Mutations in a minibinder against a TlpA family protein disulfide reductase

The target is a TlpA family protein disulfide reductase from Pseudomonadota.

Target sequence: MTGVGQAVGPLSLTDLDGKPQALPSGRRVLVNLWASWCGPCRDEMPLLDAFARAQGGTGVVVVGIAEDDAAPIRDFLRTSPISYPTLLDDANGHSATRLGNPLGILPFSVLLDADGKLLRSRLGAFPDQQSLQRWVASGN

Starting binder sequence: DINENEEVVFNEETKKKLLDIALEIGKEYLKKKGQLSKSTRKRIGQRLSFLFYLATKIPKGKRLTIKEIAEKWDKFVN

Here is the predicted structure of the unmutated complex.
Amino acid sequence: MTGVGQAVGPLSLTDLDGKPQALPSGRRVLVNLWASWCGPCRDEMPLLDAFARAQGGTGVVVVGIAEDDAAPIRDFLRTSPISYPTLLDDANGHSATRLGNPLGILPFSVLLDADGKLLRSRLGAFPDQQSLQRWVASGN
Amino acid sequence: DINENEEVVFNEETKKKLLDIALEIGKEYLKKKGQLSKSTRKRIGQRLSFLFYLATKIPKGKRLTIKEIAEKWDKFVN
Repeated sequence: MTGVGQAVGPLSLTDLDGKPQALPSGRRVLVNLWASWCGPCRDEMPLLDAFARAQGGTGVVVVGIAEDDAAPIRDFLRTSPISYPTLLDDANGHSATRLGNPLGILPFSVLLDADGKLLRSRLGAFPDQQSLQRWVASGN
Repeated sequence: DINENEEVVFNEETKKKLLDIALEIGKEYLKKKGQLSKSTRKRIGQRLSFLFYLATKIPKGKRLTIKEIAEKWDKFVN
């Protein structure tokens, strides 16, 4: 499990077509672990999308990591599109484990600094926009 | 014991019991994770996520029947 202030290191992520991907660097990143079956995950996604849209070119980058198969994720996103990218964890949940969620409890969010170091994590959904904004601000 | 009309009061004691159950399941899961199938790992994750949801998102003192909890589970994982 990665500790606060420690670099998360390489993750095992792909796009929805299976092409290897890495998390962005150079800006803080809010990583949101979710799955299409997860009701609270789906309920908070509009909050995350609104936050992502408000960040602009110098703000926090939001990235979703799906803990599910690609097909149900594609199906959900087709009918409920969001503005931020969704990547896929490997079948063993390697990236979730390295991000501090070995139990696979969803939703789970992580804030990384511009160098990929863990700033903080949160188990469970954000209840509203103000809570999300405060959580991100506290990770400075 | 399956009485669907039985009520659970989500007081602090009940919420703590739910978290304690989640912790115990999590400990056993971590011991056996490498021996479990992908579908079993997913199901355990769903159960842990729901227990955490019940413990933290259901308002204190709320009364739910066993039937209502089962309905929340169905919506939670579908």

All structures and effects on binding described here come from computation, and none is measured experimentally.

The first step assesses the Leu23Phe/Phe76Tyr variant, whose predicted binding is weaker than that of the starting design, which remains the running best. Position 23, in the binder's first helix, makes no steady contact with either side chain. Phe76, in the third helix, rests on the target's Trp37 and Pro40 and forms a backbone hydrogen bond with Gly39. Tyrosine keeps the latter two contacts but leaves Trp37. Binder Lys75 gains a backbone hydrogen bond to target Arg42, while binder Ser49 and Lys57 lose contacts with target Ile105 and Ala125, respectively.

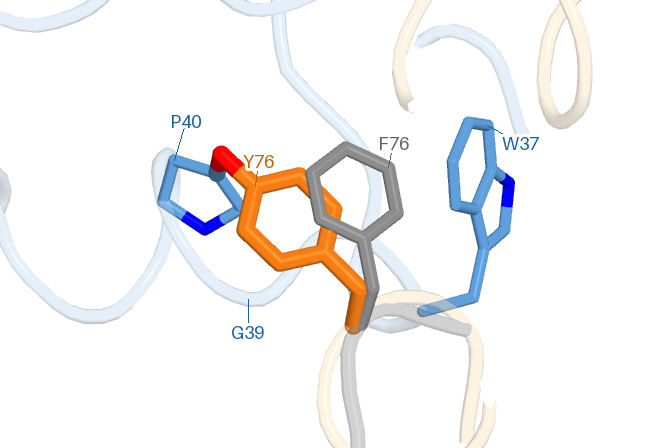
Phe76Tyr is shown with the old side chain in gray, the new one in orange and target Trp37, Gly39 and Pro40 in blue. Dashes in these pictures mark polar contacts in a single prediction; only those that persist from model to model count as bonds in the text.

The predicted affinity conferred by Lys38Met and Tyr53Ala trails that of the running best by a wide margin, and no reliable pose emerges. Both sites lie in the second helix, where Lys38 forms a salt bridge with target Asp69 and touches Ala91, and Tyr53 lies against target Pro40. Methionine has no charge and alanine no ring, so either loss could be responsible.

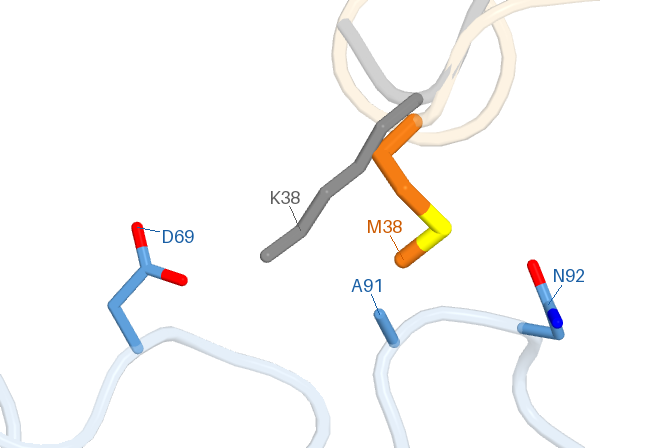
Lys38Met is laid onto the earlier pose near target Asp69, Ala91 and Asn92.

Of the running best and the Lys33Leu/Phe76Ile variant, the better predicted binder is by far the running best. The variant cannot be placed with confidence. Lys33, in the first helix, donates hydrogen bonds to target Thr97 and the Pro102 backbone, which a leucine side chain cannot do. Isoleucine at 76 also replaces a flat ring with a branched group that may fit poorly against target Trp37 and Pro40.

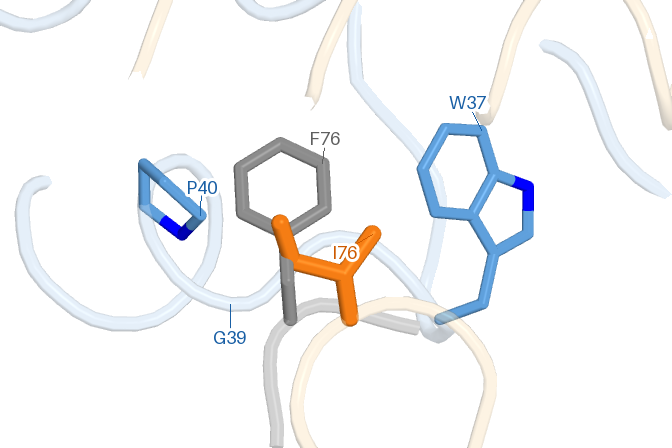
Phe76Ile is laid onto the earlier pose beside target Trp37, Gly39 and Pro40.

As for Arg41Tyr and Ser49Tyr, the binder is predicted to bind far worse, with no dependable pose. In the second helix, Arg41 hydrogen-bonds to target Asn92 and the Ala91 backbone, while Ser49 touches target Ile105 and hydrogen-bonds to the Leu106 backbone. Serine sits close to the target's main chain, so a tyrosine there plausibly lacks room, although the loss of arginine may matter too.

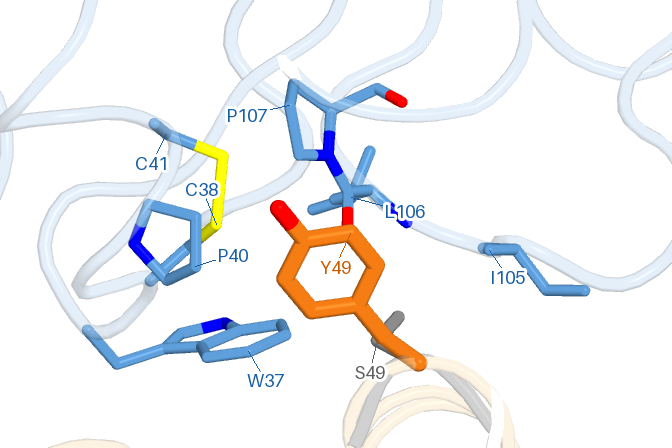
Ser49Tyr is laid onto the earlier pose among target residues including Trp37, Pro40, Ile105 and Leu106.

Introducing Tyr53Gln and Val77Tyr greatly weakens predicted binding and leaves the pose uncertain. Glutamine substitutes a flexible amide for the ring that covers target Pro40, and aromatic rings are good partners for proline. Val77, near the binder's C-terminus, only grazes target Trp37, and the effect of enlarging it cannot be separated from the change at 53.

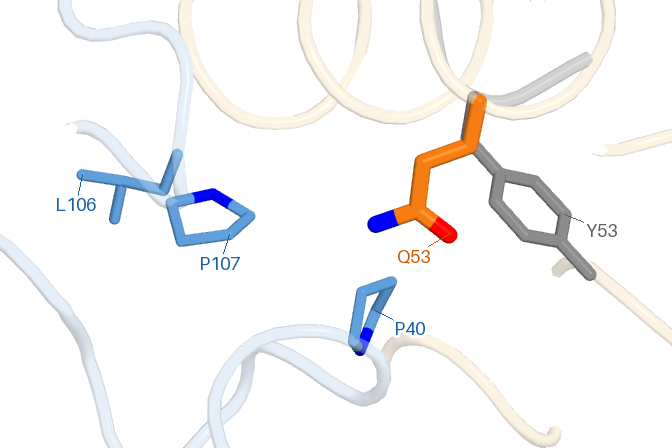
Tyr53Gln is laid onto the earlier pose near target Pro40, Leu106 and Pro107.

The Leu48Met/Phe76Ile variant is assessed next, and its predicted binding is much weaker than that of the running best. Leu48, in the second helix, meets the target's hydrophobic loop residues Leu103 and Ile105. Methionine retains that greasy character, yet no convincing complex forms. Two poorly scoring variants now share Ile76, which casts suspicion on it without isolating its effect.

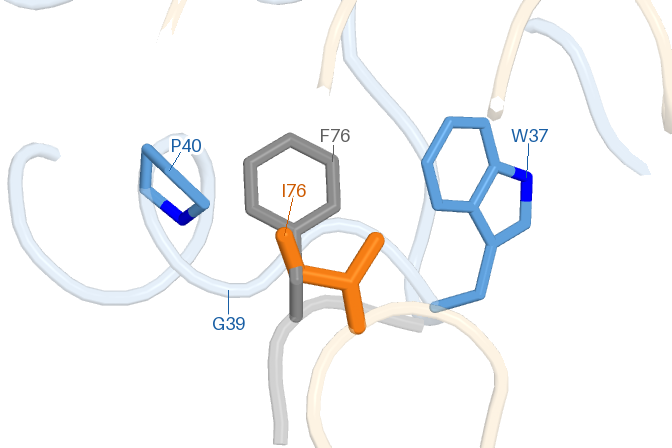
Phe76Ile is superposed on the earlier pose with target Trp37, Gly39 and Pro40.

The expected affinity with Gln46Phe and Val77Phe falls far below that of the running best. Gln46, in the second helix, lies against target Trp37, the same residue that Val77 brushes. Two additional rings might crowd this tryptophan, but the variant has no trustworthy pose in which to check.

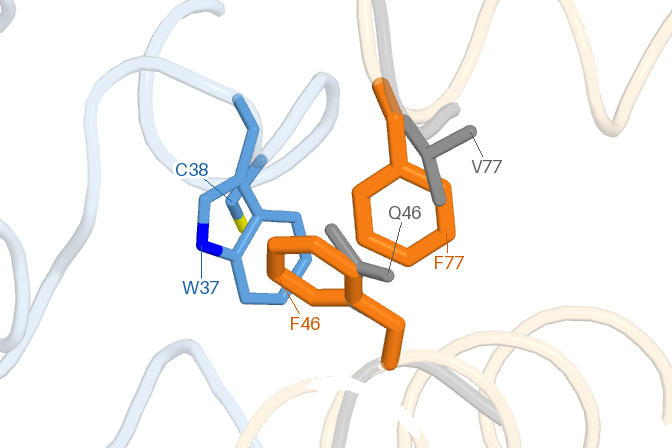
Gln46Phe and Val77Phe are laid onto the earlier pose beside target Trp37 and Cys38.

Between the running best and the Ser49Ala/Phe76Val variant, the prediction strongly favors the running best, and the variant's placement is unresolved. Alanine lacks the hydroxyl suited to bonding with the target's Leu106 backbone, and valine offers much less surface to target Trp37 and Pro40. Both mutations thus remove groups used at the interface.

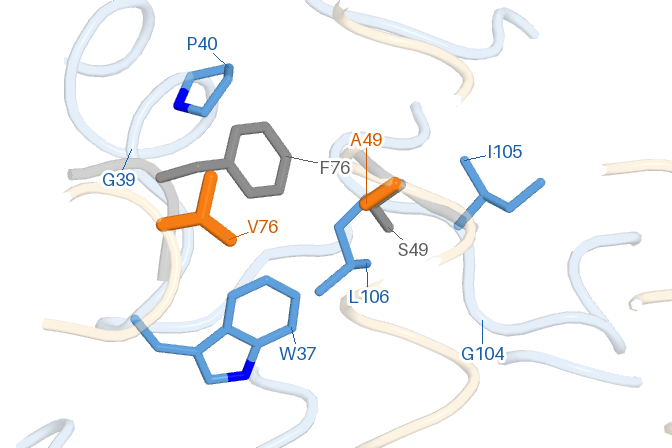
Phe76Val and Ser49Ala are laid onto the earlier pose near target residues including Trp37, Pro40, Ile105 and Leu106.

With Lys38Arg and Phe76Tyr, the binder ends up far worse in predicted binding and has no well-defined pose. Arginine could in principle preserve the salt bridge to target Asp69, and tyrosine keeps a ring at 76. The contacts do not explain so large a loss from two conservative mutations.

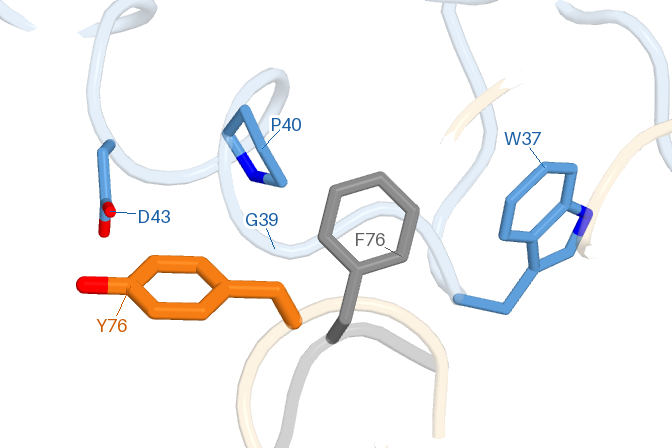
Phe76Tyr is shown with target Trp37, Gly39, Pro40 and Asp43.

Placing Lys42Phe and Phe76Tyr in the binder sharply weakens modelled binding, again without a reliable pose. Lys42, in the second helix, lies along target Trp37. Lysine offers an indole ring both a flexible hydrocarbon chain and a positive charge, which phenylalanine may be unable to replace. The accompanying tyrosine prevents a firm assignment.

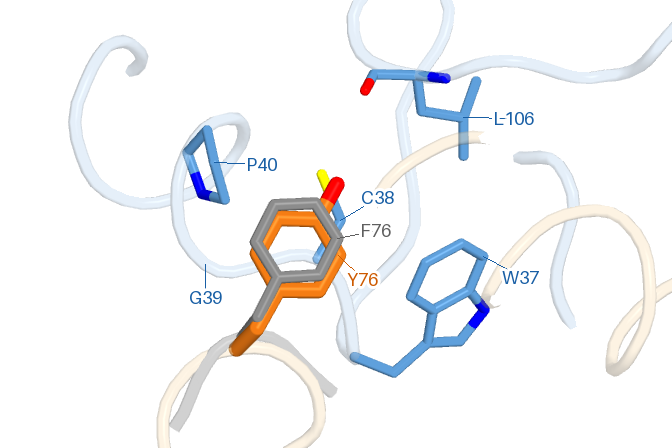
Phe76Tyr is shown with target Trp37, Cys38, Gly39, Pro40 and Leu106.

For the Val8Ile/Gln46Met variant, predicted binding is stronger than that of the running best, and both mutations are carried forward. Position 8, in a strand of the binder, has no steady target contact before or after. Met46 lies against target Trp37 as glutamine did, and its flexible, nonpolar side chain probably suits the indole better. An indirect contribution from Ile8 remains possible.

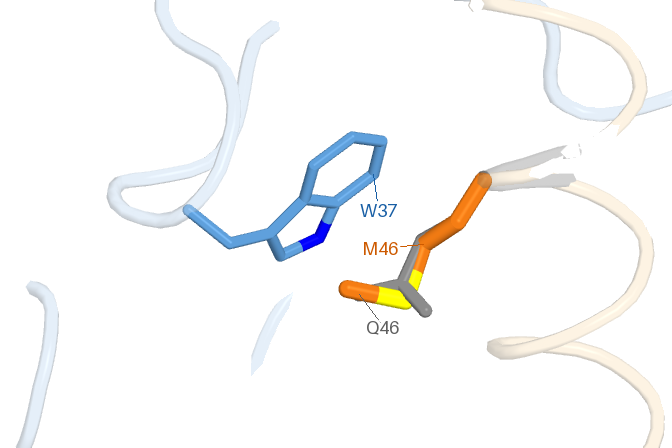
Gln46Met is shown against target Trp37.

The computed affinity conferred by Met46Trp and Leu48Gln trails that of the running best. Trp46 still reaches target Trp37, but Gln48 keeps only Ile105 of the two target residues that leucine touched. The pose shifts, and binder Tyr29 and Leu30 lose their hold on the target's Pro102–Leu103 segment. New contacts from binder Ser49 to target Trp37 and Gly104, and from the Val77 backbone to target Arg42, apparently do not compensate for the lost hydrophobic packing.

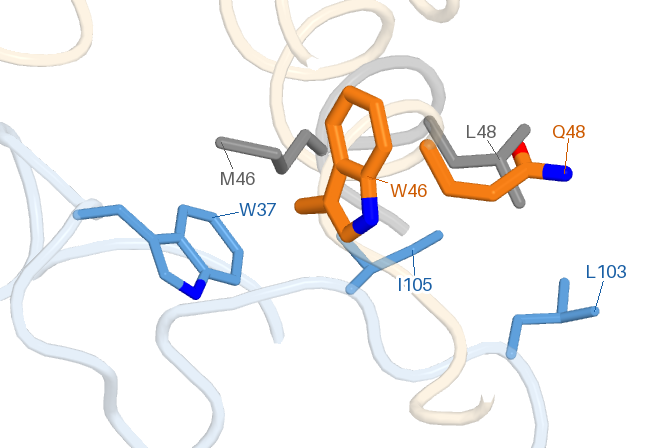
Leu48Gln and Met46Trp are shown with target Trp37, Leu103 and Ile105.

Of the running best and the Lys33Arg/Gly45Lys variant, the better predicted binder is the variant, which becomes the running best. Arg33 preserves the hydrogen bond to the target's Pro102 backbone. In the second helix, Gly45 only skims target Trp37, Leu103 and Gly104, whereas Lys45 settles against Gly104. Binder Ser49 gains contact with target Trp37, and binder Lys38 leaves Ala91. The lysine may fill unused space, and replacing glycine may steady the helix, but the two mutations share the credit.

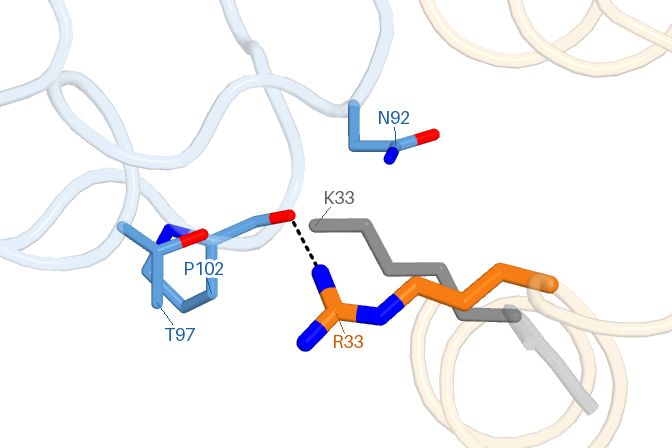
Lys33Arg is shown with target Asn92, Thr97 and Pro102.

As for Arg33Lys and Lys45Ala, the binder is expected to bind worse. It adopts a different pose in which neither position touches the target steadily, losing the bond to the Pro102 backbone and the packing on Gly104. An earlier design holds the original pose with Lys33 and Gly45, so the lost contacts alone do not explain the rearrangement.

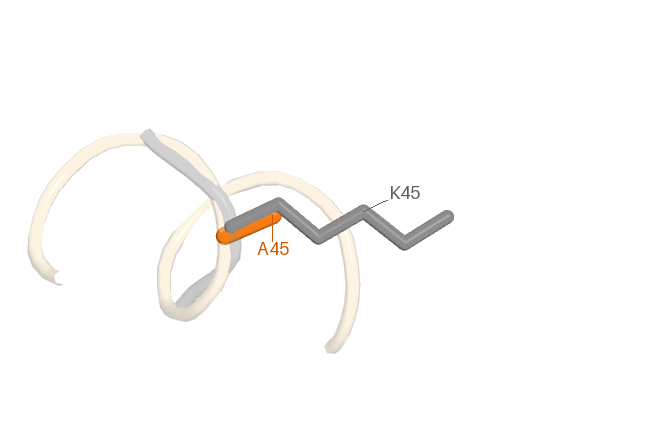
Lys45Ala is shown with the old binder laid onto the new pose, with no target residue close enough to be drawn.

Combining Trp73Phe with Phe76Tyr weakens predicted binding. Tyr76 retains the contacts with target Trp37, Gly39 and Pro40 and adds a hydrogen bond to the Leu106 backbone, and binder Arg33 gains one to target Thr97. These additions do not account for the decline. Position 73 has no steady target contact in either form, so shrinking it may disturb the support of the binder's third helix.

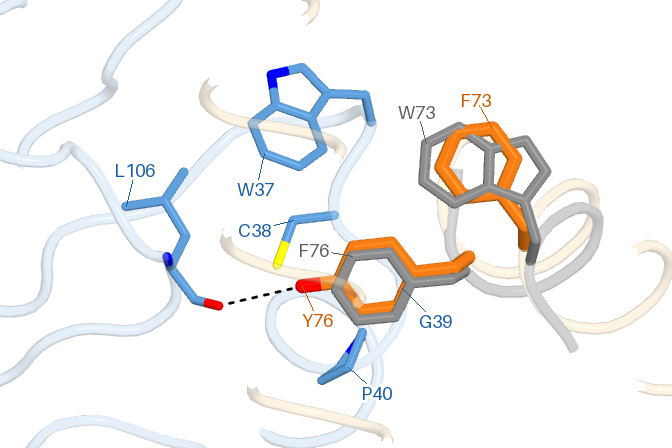
Phe76Tyr and Trp73Phe are shown near target Trp37, Cys38, Gly39, Pro40 and Leu106.

The Lys57Met/Phe76Met variant is predicted to bind more weakly than the running best. Met57, in the second helix, removes a positive charge near target Arg122 and touches Pro127, but gives up a hydrogen bond to the Ala125 backbone. Met76 keeps the same partners as phenylalanine, perhaps with a looser fit. Binder Phe52 gains contact with target Gly124, while binder Arg41 loses its bond to Ala91 and Ser49 its contact with Ile105. Any relief of charge repulsion appears to be outweighed.

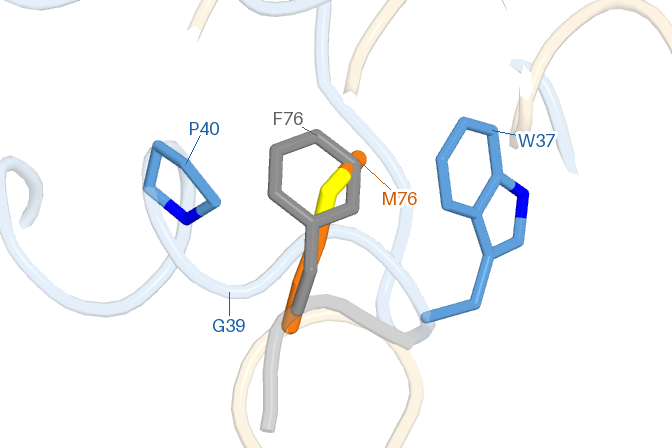
Phe76Met is shown with target Trp37, Gly39 and Pro40.

The predicted affinity conferred by Leu23Phe and Leu48Ala exceeds that of the running best, and both are retained. Leu23 has no steady contact, but Phe23 now reaches target Leu103, Ile105 and Leu123. Ala48 keeps Ile105 and relinquishes Leu103. Because Phe23 makes no steady contact in the first step, where Leu48 is present, the smaller alanine probably opens room for the ring. Binder Arg33 trades the target's Pro102 backbone for Thr97 and the Asn92 backbone, Lys45 gains target Trp37, and Ser49 leaves Ile105.

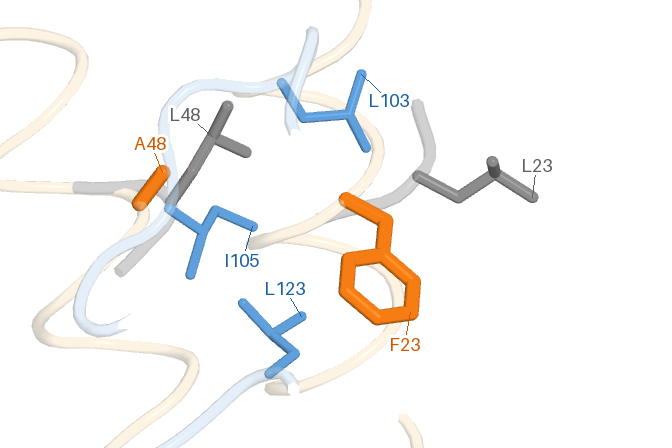
Leu23Phe and Leu48Ala are shown with target Leu103, Ile105 and Leu123.

The best design overall carries Val8Ile, Leu23Phe, Lys33Arg, Gly45Lys, Gln46Met and Leu48Ala. Its interface is modelled with confidence, and it is predicted to bind far better than the starting design.

Final binder sequence: DINENEEIVFNEETKKKLLDIAFEIGKEYLKKRGQLSKSTRKRIKMRASFLFYLATKIPKGKRLTIKEIAEKWDKFVN

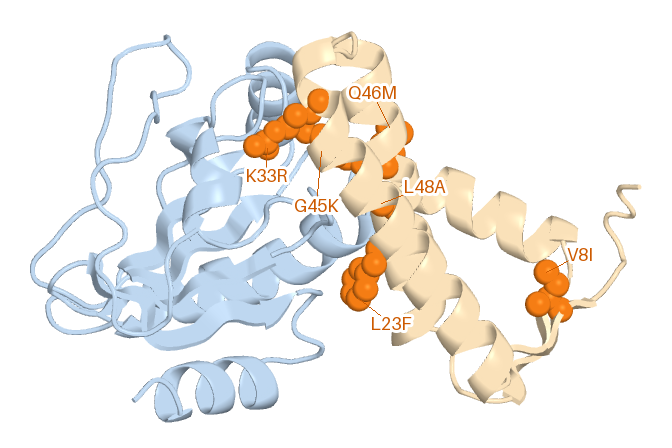
The final complex is shown with the target in pale blue, the binder in pale orange and the side chains that differ from the start as orange spheres.

The predictions favor a binder that covers two nonpolar areas of this target. Around target Trp37, they favor the long, flexible chains of binder Lys42, Lys45 and Met46, with Phe76 spanning Trp37 and Pro40 and Tyr53 also covering Pro40. On target Leu103, Ile105 and Leu123, they favor hydrophobic packing from binder Phe23, paired with a small Ala48 and flanked by Tyr29, Leu30 and Phe52. Between these areas, the small Ser49 bonds to the target's Leu106 backbone. The polar edge suits basic residues, with binder Lys38 and Lys42 forming salt bridges to target Asp69 and Asp68, and Arg33 and Arg41 donating hydrogen bonds to target Thr97, Asn92 and Ala91.

The predictions argue against replacing Phe76, Tyr53 or Ser49, removing the basic side chains at the polar edge, or adding aromatic bulk at binder positions 42, 46 and 77. Because every step changes two residues, these preferences are inferred from pairs of mutations and are less certain for any single position.